Reading side-chain swaps in a nanobody against ferredoxin

The target is a ferredoxin from Frigidibacter: MEKATLTFTDVATTVTVPAGTRIIEMSEKVGSGITYGCREGECGTCLTHVIEGAENLSEPSVLELRVLAENMAGRKDRLACQCRILGGAAKVRPG

The starting binder is a nanobody: QVQLQESGGGLVQAGGSLRLSCKASGIAIRYYDVTWYRQAPGKERELVALISSGGDTYTVDSVKGRFTISRDNVQNTVYLEMNNLKPEDTAVYYCNAENYAKFLAYWGQGTQVTVSS

The two are predicted to dock like this:
């Protein structure tokens, strides 16, 4: 089973998760300020700033790209409800 | 040495057509997600259309059916075909290219589109 390491810097918490885990799946459990309440890719409430490890994250689909562009988000931002860690390590914080 | 250069803007009467080009140099555009934005005076910049590196496209409802985004990897260029132009389409149009995995982003300088009534 492939594993990945995800760090939420706003709460100084690092977790080991299965590869393919969406960032939102863990943010609630660790008490991160990365919120949810949006449908998959429908709003910017789960906007997440990627500090490190962007190469270990899933490529954004056109749905995610649309929402990011609508929120004027840049290349360092992802939607926690759409974005999966595929392996390795990544560090994120609320957008 | 990376540049995105927009061209194809100008003055056109309502109902007319223009094709904007975003020509890339220093990068291979096929690996980038490319977005056209526009900004009218006194308004916020807004999304118009995008094409993912995988070739999927999206256009906003206000221009759907009138604007088409496409990519030519041989010419290293992304196009925005604008048909049935309206005065409210008047704006500076910008292209943006993003590679999320590599943290790379580039912007063009913009091209003016003016639609007279």
């Amino acid at each position: 089973m492939e594993k990945a390491t995800l760090t939420f810097t706003d709460v100084a918490t690092t977790v080991t998760v299965p590869a393919g885990t969406r960032i939102i799946e863990m943010s609630e459990k660790v008490g991160s300020g990365i919120t949810y309440g949006c449908r998959e890719g429908e709003c910017g409430t789960c906007l997440t700033h990627v500090i490190e490890g962007a190469e270990n994250l899933s490529e954004p689909s056109v749905l995610e790209l649309r929402v990011l562009a609508e929120n004027m988000a840049g290349r360092k931002d992802r939607l926690a409800c759409q974005c999966r860690i595929l392996g390795g390590a990544a560090k994120v914080r609320p957008g | 040495q990376v540049q995105l250069q927009e061209s194809g803007g100008g003055l056109v009467q309502a109902g007319g057509s223009l094709r904007l080009s975003c020509k890339a140099s220093g990068i291979a555009i096929r690996y980038y997600d490319v977005t056209w934005y526009r900004q009218a005076p006194g308004k916020e910049r807004e999304l118009v259309a995008l094409i993912s590196s995988g070739g999927d496209t999206y256009t906003v409802d206000s221009v759907k059916g009138r604007f088409t985004i496409s990519r030519d990897n041989v010419q290293n260029t992304v196009y925005l075909e604008m048909n049935n132009l309206k005065p409210e389409d008047t704006a500076v149009y910008y292209c943006n290219a993003e590679n999320y995995a590599k943290f790379l982003a580039y912007w063009g300088q913009g091209t003016q589109v003016t639609v007279s009534s």

The site on the target includes a helical stretch bearing Val62, Leu65, Arg66, Leu68 and Ala69, the loop residues Pro60, Met72, Arg75 and Lys76, and nearby Val50, Ala54 and Arg78. The binder's CDR1 and CDR2 meet the helix, its framework covers target Ala69 and Met72, and its CDR3 lies around target Arg75. Numbering runs sequentially along each chain and follows no antibody scheme.

All structures and outcomes here are computed, not measured. Each variant is made from and compared with the reference, the best design so far.

Judge the G54A+F103M variant: does binding to the target drop?

Prediction: No, it climbs. Binder position 54 in CDR2 has no steady contact as either glycine or alanine. In CDR3, Met103 keeps the phenylalanine's packing on target Ala54 and Lys76 and its backbone hydrogen bond to Arg75, while trading contact with Val50 for packing on Arg75. Binder Glu98 and Tyr100 also gain contact with target Gly74. Flexible methionine may fit here more easily than a rigid ring, but neither swap is tested alone. Both pass into the reference.

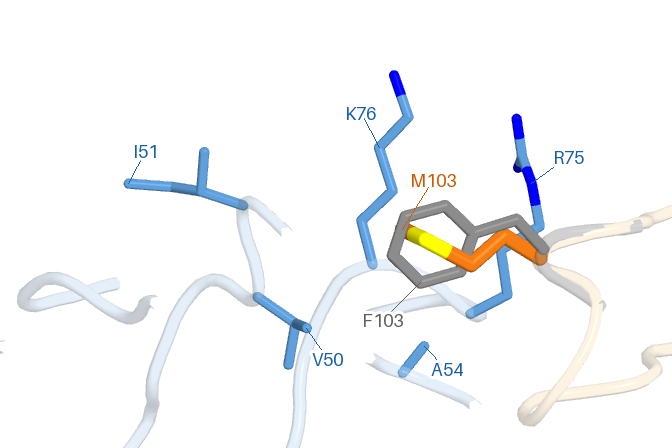
F103M is shown with target Val50, Ala54, Arg75 and Lys76, with the old side chain gray, the new one orange and target residues blue. Throughout, dashed lines are the polar contacts of just the one model drawn; the text follows the consensus of the predictions, so the two can differ.

What happens to binding of the target when the binder carries E98I?

Prediction: Binding probably improves greatly. In CDR3, Glu98 lies against target Gly74 and Arg75 and hydrogen-bonds to the Arg75 backbone. Ile98 keeps only the packing on Arg75, while binder Tyr100 loses target Gly74 and binder Met103 loses its packing on Arg75. These losses do not explain the gain. Possibly a carboxylate is costly to strip of water here, whereas isoleucine suits the hydrocarbon part of arginine. E98I joins the reference.

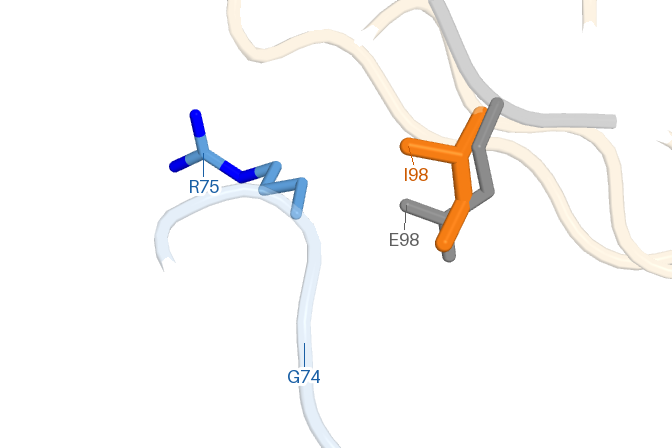
E98I is shown beside target Gly74 and Arg75.

Will S53T let the binder engage the target more strongly?

Prediction: No, about as strongly. Ser53 in CDR2 makes no lasting contact, and threonine only grazes target Glu59, so the added methyl group seems to have little to rest on. The reference stays.

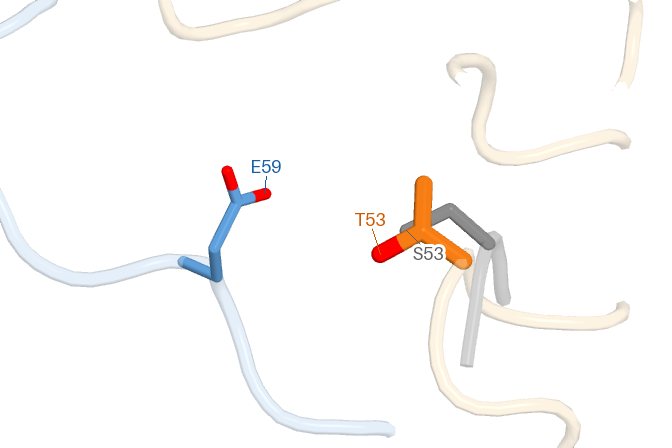
S53T is shown near target Glu59.

Judge the Y100Q variant: does binding to the target drop?

Prediction: Yes, it drops sharply. Tyr100 in CDR3 nestles among target Pro60, Leu65, Leu68, Arg75 and Arg78. Glutamine keeps Pro60 and Arg78 and adds a hydrogen bond to the latter, but loses the leucines and Arg75. The new polar bond apparently cannot replace the ring's broad packing surface. Tyr100 stays.

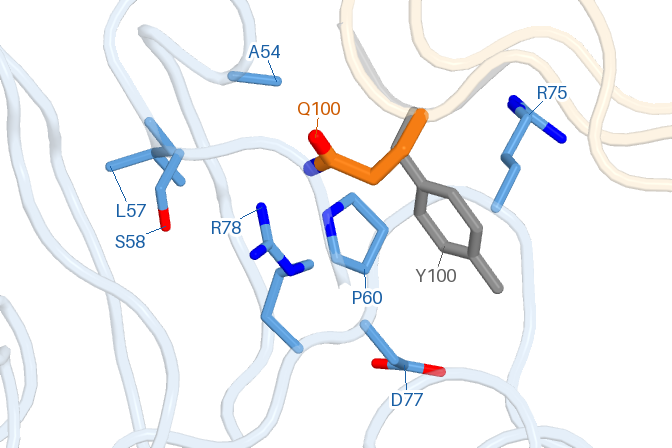
Y100Q is shown with target residues including Pro60, Arg75 and Arg78.

What happens to binding when the binder carries T35I+I98M?

Prediction: Binding probably stays level. In CDR1, Ile35 rests on target Ala69, which threonine only brushes. Binder Met98 lies against target Arg75 as isoleucine does. This suggests that position 98 accepts another nonpolar side chain, although the swaps could be offsetting each other. Neither is kept.

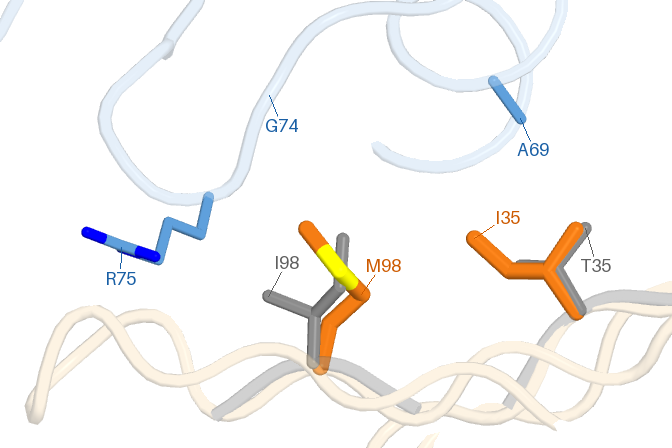
T35I+I98M is shown with target Ala69, Gly74 and Arg75.

Will Y100G+L104F let the binder engage the target more strongly?

Prediction: No, far less strongly. In the reference, Tyr100 spans the target's helix and neighboring arginines, while binder Leu104 just skims target Arg75. The variant cannot be placed reliably, so its contacts are unknown. Glycine removes the ring and may loosen CDR3, a plausible cause given Y100Q, but the bulkier Phe104 may contribute. The reference is unchanged.

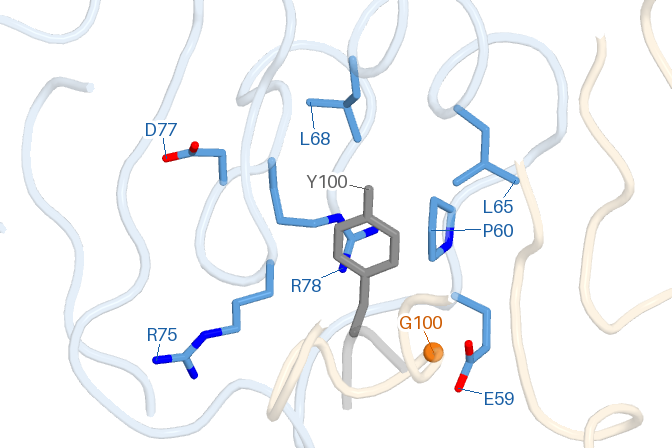
Y100G is shown laid onto the earlier design's pose, with target Pro60, Leu65, Leu68, Arg75 and Arg78.

Judge the I98D variant: does binding drop?

Prediction: Yes, it drops steeply. Binder Ile98 sits against target Arg75, whereas aspartate hardly reaches it and forms no salt bridge. Both acids fare much worse than isoleucine here, which suggests that this spot rewards nonpolar packing despite the positive charge nearby. Ile98 stays.

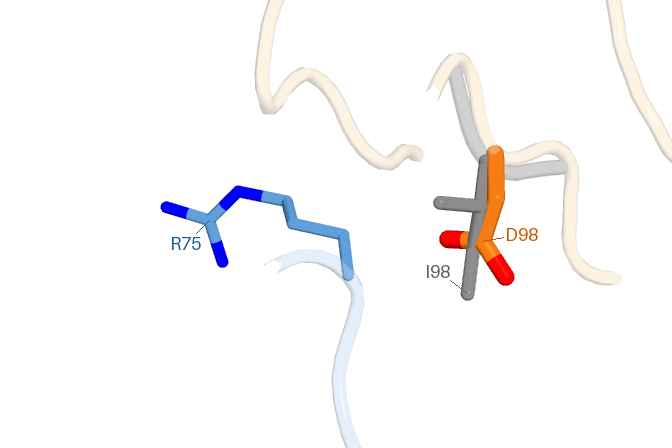
I98D is shown beside target Arg75.

What happens to binding with D33P+M103G?

Prediction: Binding probably stays level. Pro33 in CDR1 touches target Leu65 as aspartate does. Binder Gly103 gives up packing on target Ala54 and Lys76 but keeps the backbone hydrogen bond to Arg75, which needs no side chain. Binder Tyr100 also loses target Arg75. Meanwhile, binder Ser52 meets target Val62, and binder Ser53 and Tyr58 hydrogen-bond to target Glu59 and Glu70, respectively. These CDR2 gains may balance the CDR3 losses. Neither swap is carried forward.

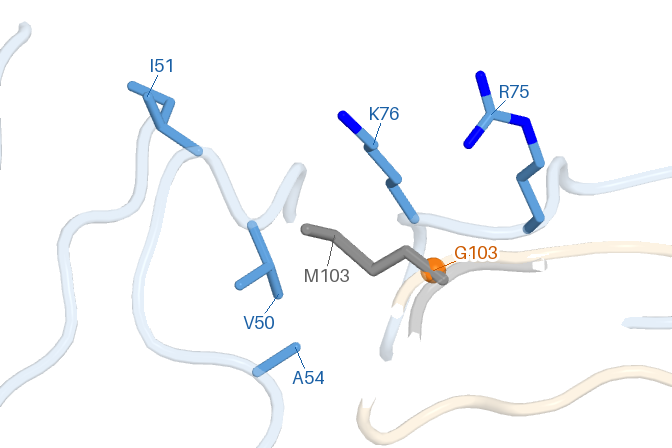
M103G is shown with target Val50, Ala54, Arg75 and Lys76.

Will M103Y let the binder engage the target more strongly?

Prediction: No, less strongly. Binder Tyr103 retains methionine's contacts, adds packing on target Val50, and hydrogen-bonds to the target backbone from Ile51 through Ala54. However, the backbone hydrogen bond between binder Ala101 and target Glu55 disappears. Making room for the ring may shift CDR3 at a cost that the new contacts do not repay. Met103 stays.

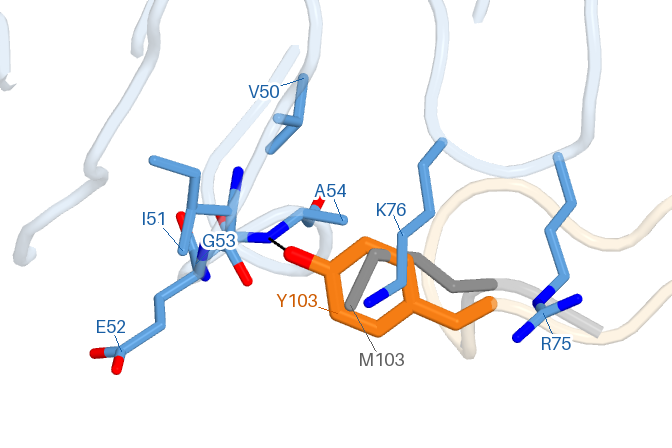
M103Y is shown with target Val50 through Ala54, Arg75 and Lys76.

Judge the D33Y+M103W variant: does binding drop?

Prediction: Yes, by a large margin. Binder Tyr33 keeps target Leu65, reaches Pro60 and hydrogen-bonds to Glu59. Binder Trp103 adds packing on target Val50, Ile51 and Arg75 to methionine's contacts. Again the backbone bond from binder Ala101 to target Glu55 is lost, consistent with a large ring displacing the loop, though Tyr33 may share the blame. The reference stands.

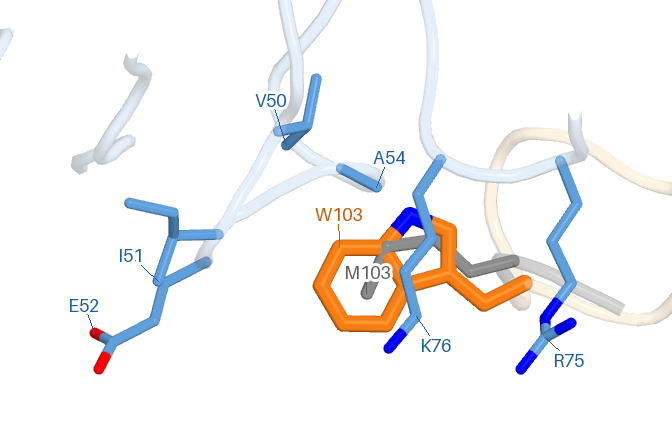
M103W is shown with target Val50, Ile51, Ala54, Arg75 and Lys76.

What happens to binding when the binder carries Y100L+A105D?

Prediction: Binding probably deteriorates severely. Binder Leu100 holds target Pro60, Arg75 and Arg78 but loses Leu65 and Leu68. In CDR3, Asp105 keeps alanine's packing on target Arg75 and adds a salt bridge, and binder Met103 also settles against that arginine. Leucine and glutamine at position 100 both miss the target's leucines, which points to the ring's reach as important, although a cost from Asp105 cannot be excluded. Neither swap is kept.

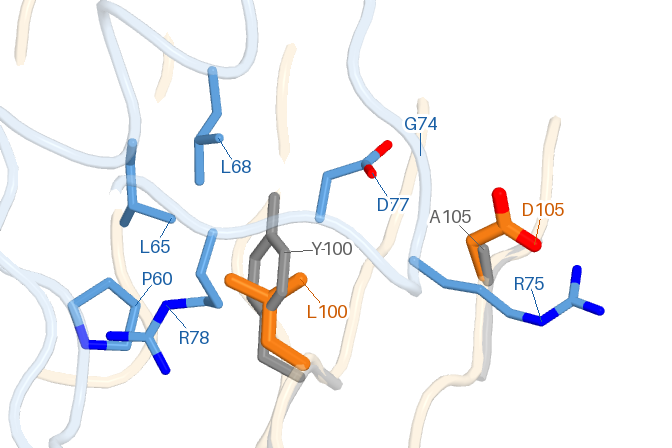
Y100L+A105D is shown with target Pro60, Leu65, Leu68, Arg75 and Arg78.

Will Y31L let the binder engage the target more strongly?

Prediction: No, about as strongly. Neither tyrosine nor leucine at this CDR1 position makes consistent contact with the target, which probably explains the indifference. The reference keeps Tyr31.

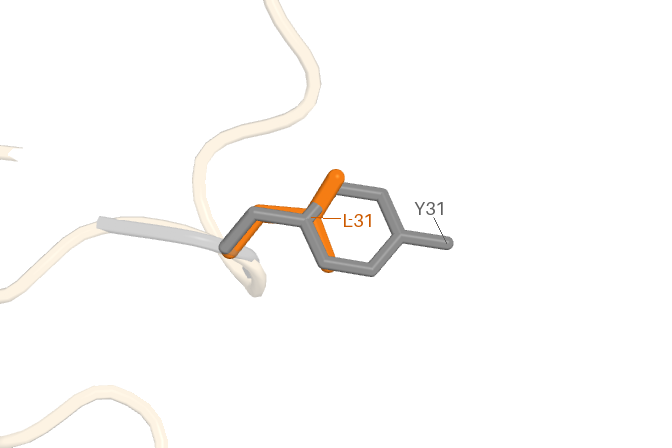
Y31L is shown with no target residue close enough to be drawn.

Judge the A105E variant: does binding drop?

Prediction: No, it holds steady. Binder Glu105 lies against target Arg75, as alanine does, and adds a hydrogen bond to its backbone. The cost of partly burying an acid may cancel the benefit of that bond. Ala105 stays.

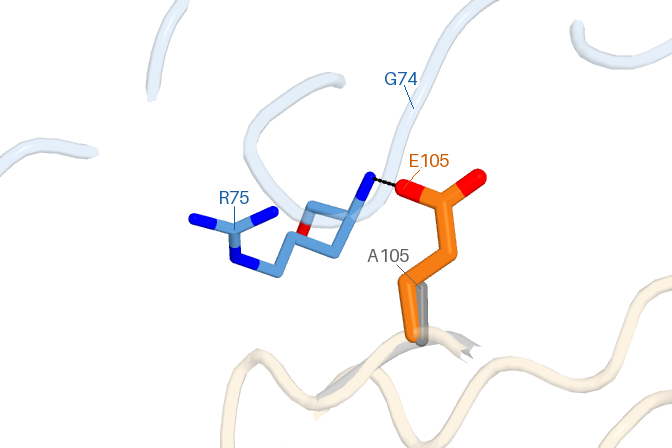
A105E is shown beside target Gly74 and Arg75.

What happens to binding with L50D+D56F?

Prediction: Binding probably deteriorates greatly. In the reference's CDR2, Leu50 rests on target Leu65 and Asp56 on target Val62. No dependable arrangement emerges for the variant, so there are no new contacts to compare. A charge facing leucine is likely unfavorable, and phenylalanine may crowd the helix, but these effects cannot be separated. Both swaps are dropped.

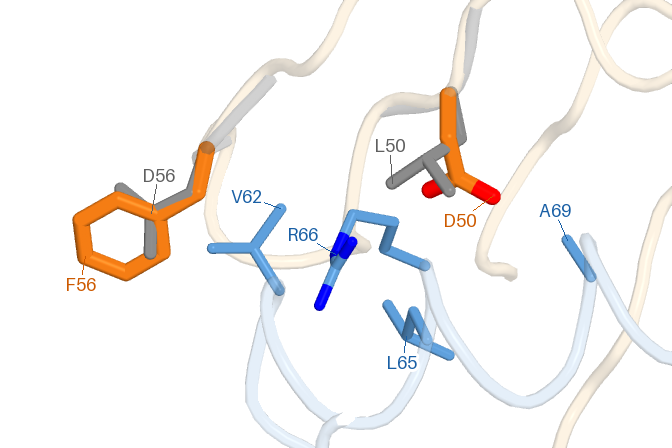
L50D+D56F is shown laid onto the earlier design's pose, with target Val62, Leu65, Arg66 and Ala69.

Will T57H let the binder engage the target more strongly?

Prediction: No, about as strongly. Threonine and histidine at this CDR2 position both merely brush target Val62, so the larger side chain appears to find nothing new at the rim. The reference is unchanged.

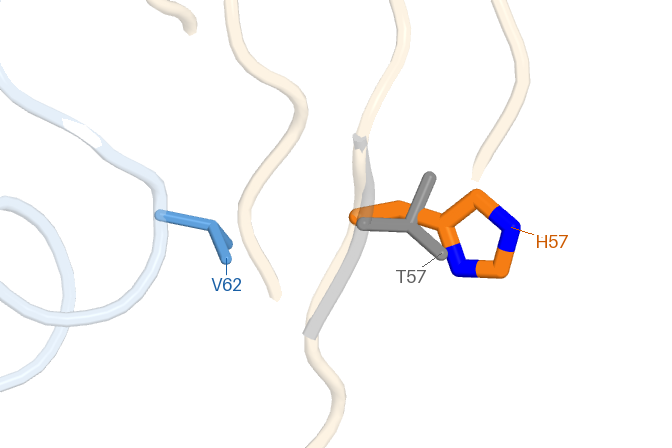
T57H is shown near target Val62.

Judge the Y58L variant: does binding drop?

Prediction: No, it holds steady. Leu58 in CDR2 leans on target Arg66 as tyrosine does, while binder Leu47 gains contact with target Arg66 and binder Leu50 with target Val62. An aliphatic surface seems sufficient here, without a ring or hydroxyl. The reference keeps Tyr58.

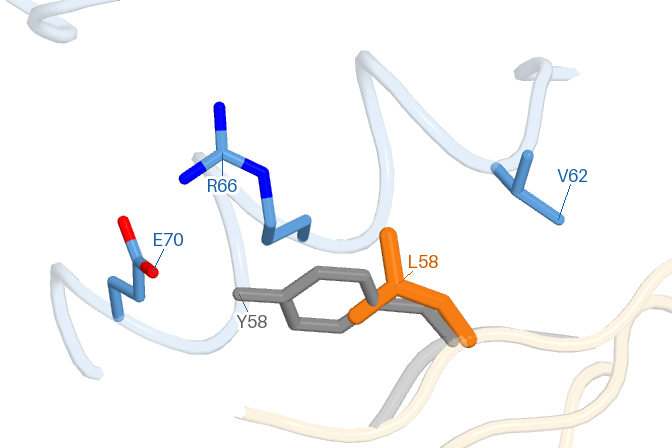
Y58L is shown with target Val62, Arg66 and Glu70.

What happens to binding when the binder carries S52Y?

Prediction: Binding probably deteriorates sharply. Ser52 in CDR2 makes only glancing contact with target Leu65, and the tyrosine variant has no trustworthy placement on the target. Contacts therefore cannot settle the cause, but serine may occupy a gap too narrow for a ring. Ser52 stays.

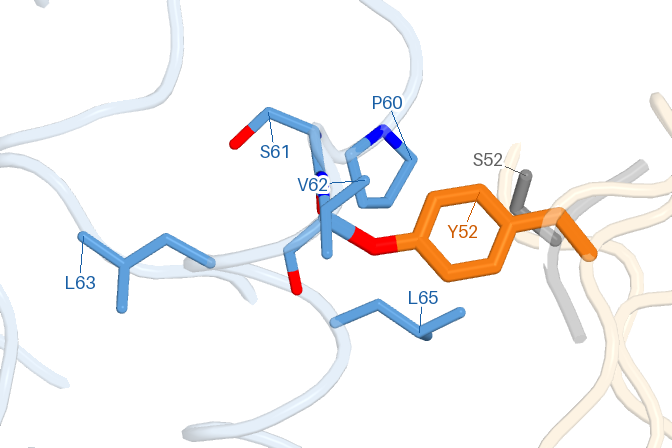
S52Y is shown with target Pro60, Ser61, Val62, Leu63 and Leu65.

Will L50M+D56I let the binder engage the target more strongly?

Prediction: No, far less strongly. Binder Met50 keeps leucine's contact with target Leu65 and adds Arg66, and binder Ile56 meets target Val62 as aspartate does. The contacts do not explain the loss, and it cannot be assigned to either swap. Neither is kept.

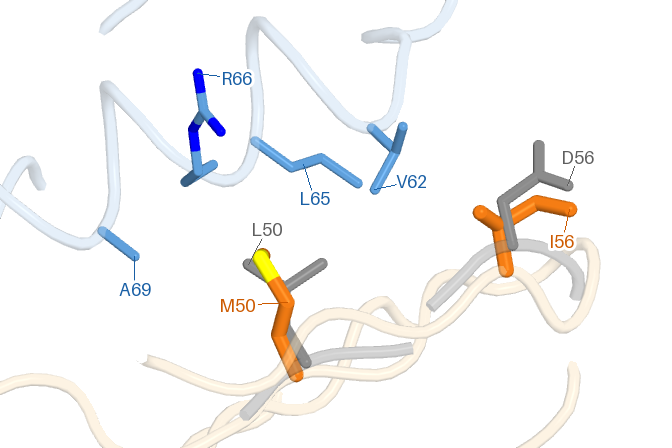
L50M+D56I is shown with target Val62, Leu65, Arg66 and Ala69.

The best design overall carries G54A+E98I+F103M. Its interface is modelled with confidence, and it is predicted to bind far better than the start.

Its sequence is: QVQLQESGGGLVQAGGSLRLSCKASGIAIRYYDVTWYRQAPGKERELVALISSAGDTYTVDSVKGRFTISRDNVQNTVYLEMNNLKPEDTAVYYCNAINYAKMLAYWGQGTQVTVSS

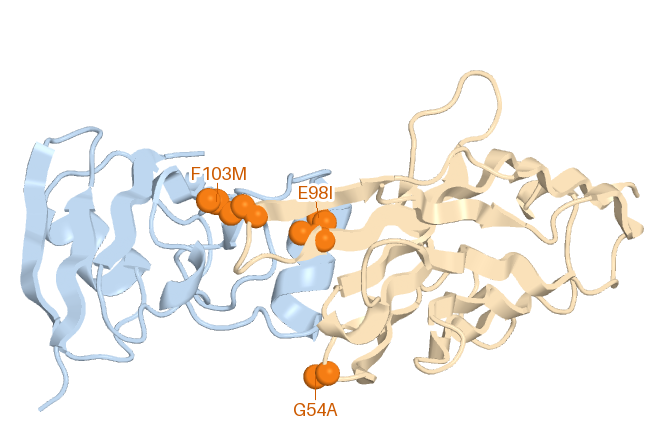
The whole final complex is shown with the target pale blue, the binder pale orange and the side chains that differ from the start as orange spheres.

The predictions favor a binder whose CDR3 carries the interface around target Arg75. Binder position 100 does best with tyrosine, which reaches target Leu65 and Leu68 as well as Pro60 and the arginines. Position 98 favors a nonpolar side chain, isoleucine or perhaps methionine, over an acid. Methionine suits position 103, preserving the backbone bonds from binder Met103 to target Arg75 and from binder Ala101 to target Glu55. Variants with tyrosine or tryptophan there lose the latter bond and fare worse.

Along the target's helix, the predictions favor keeping binder Ser52 small and retaining Leu50 and Asp56, which are tested only as a pair. Binder positions 31, 53, 57, 58 and 105 tolerate the single swaps tried, without gain. The changes to avoid are an acid at 98, loss of the ring at 100, and bulky rings at 52 or 103, even where a swap brings extra hydrogen bonds.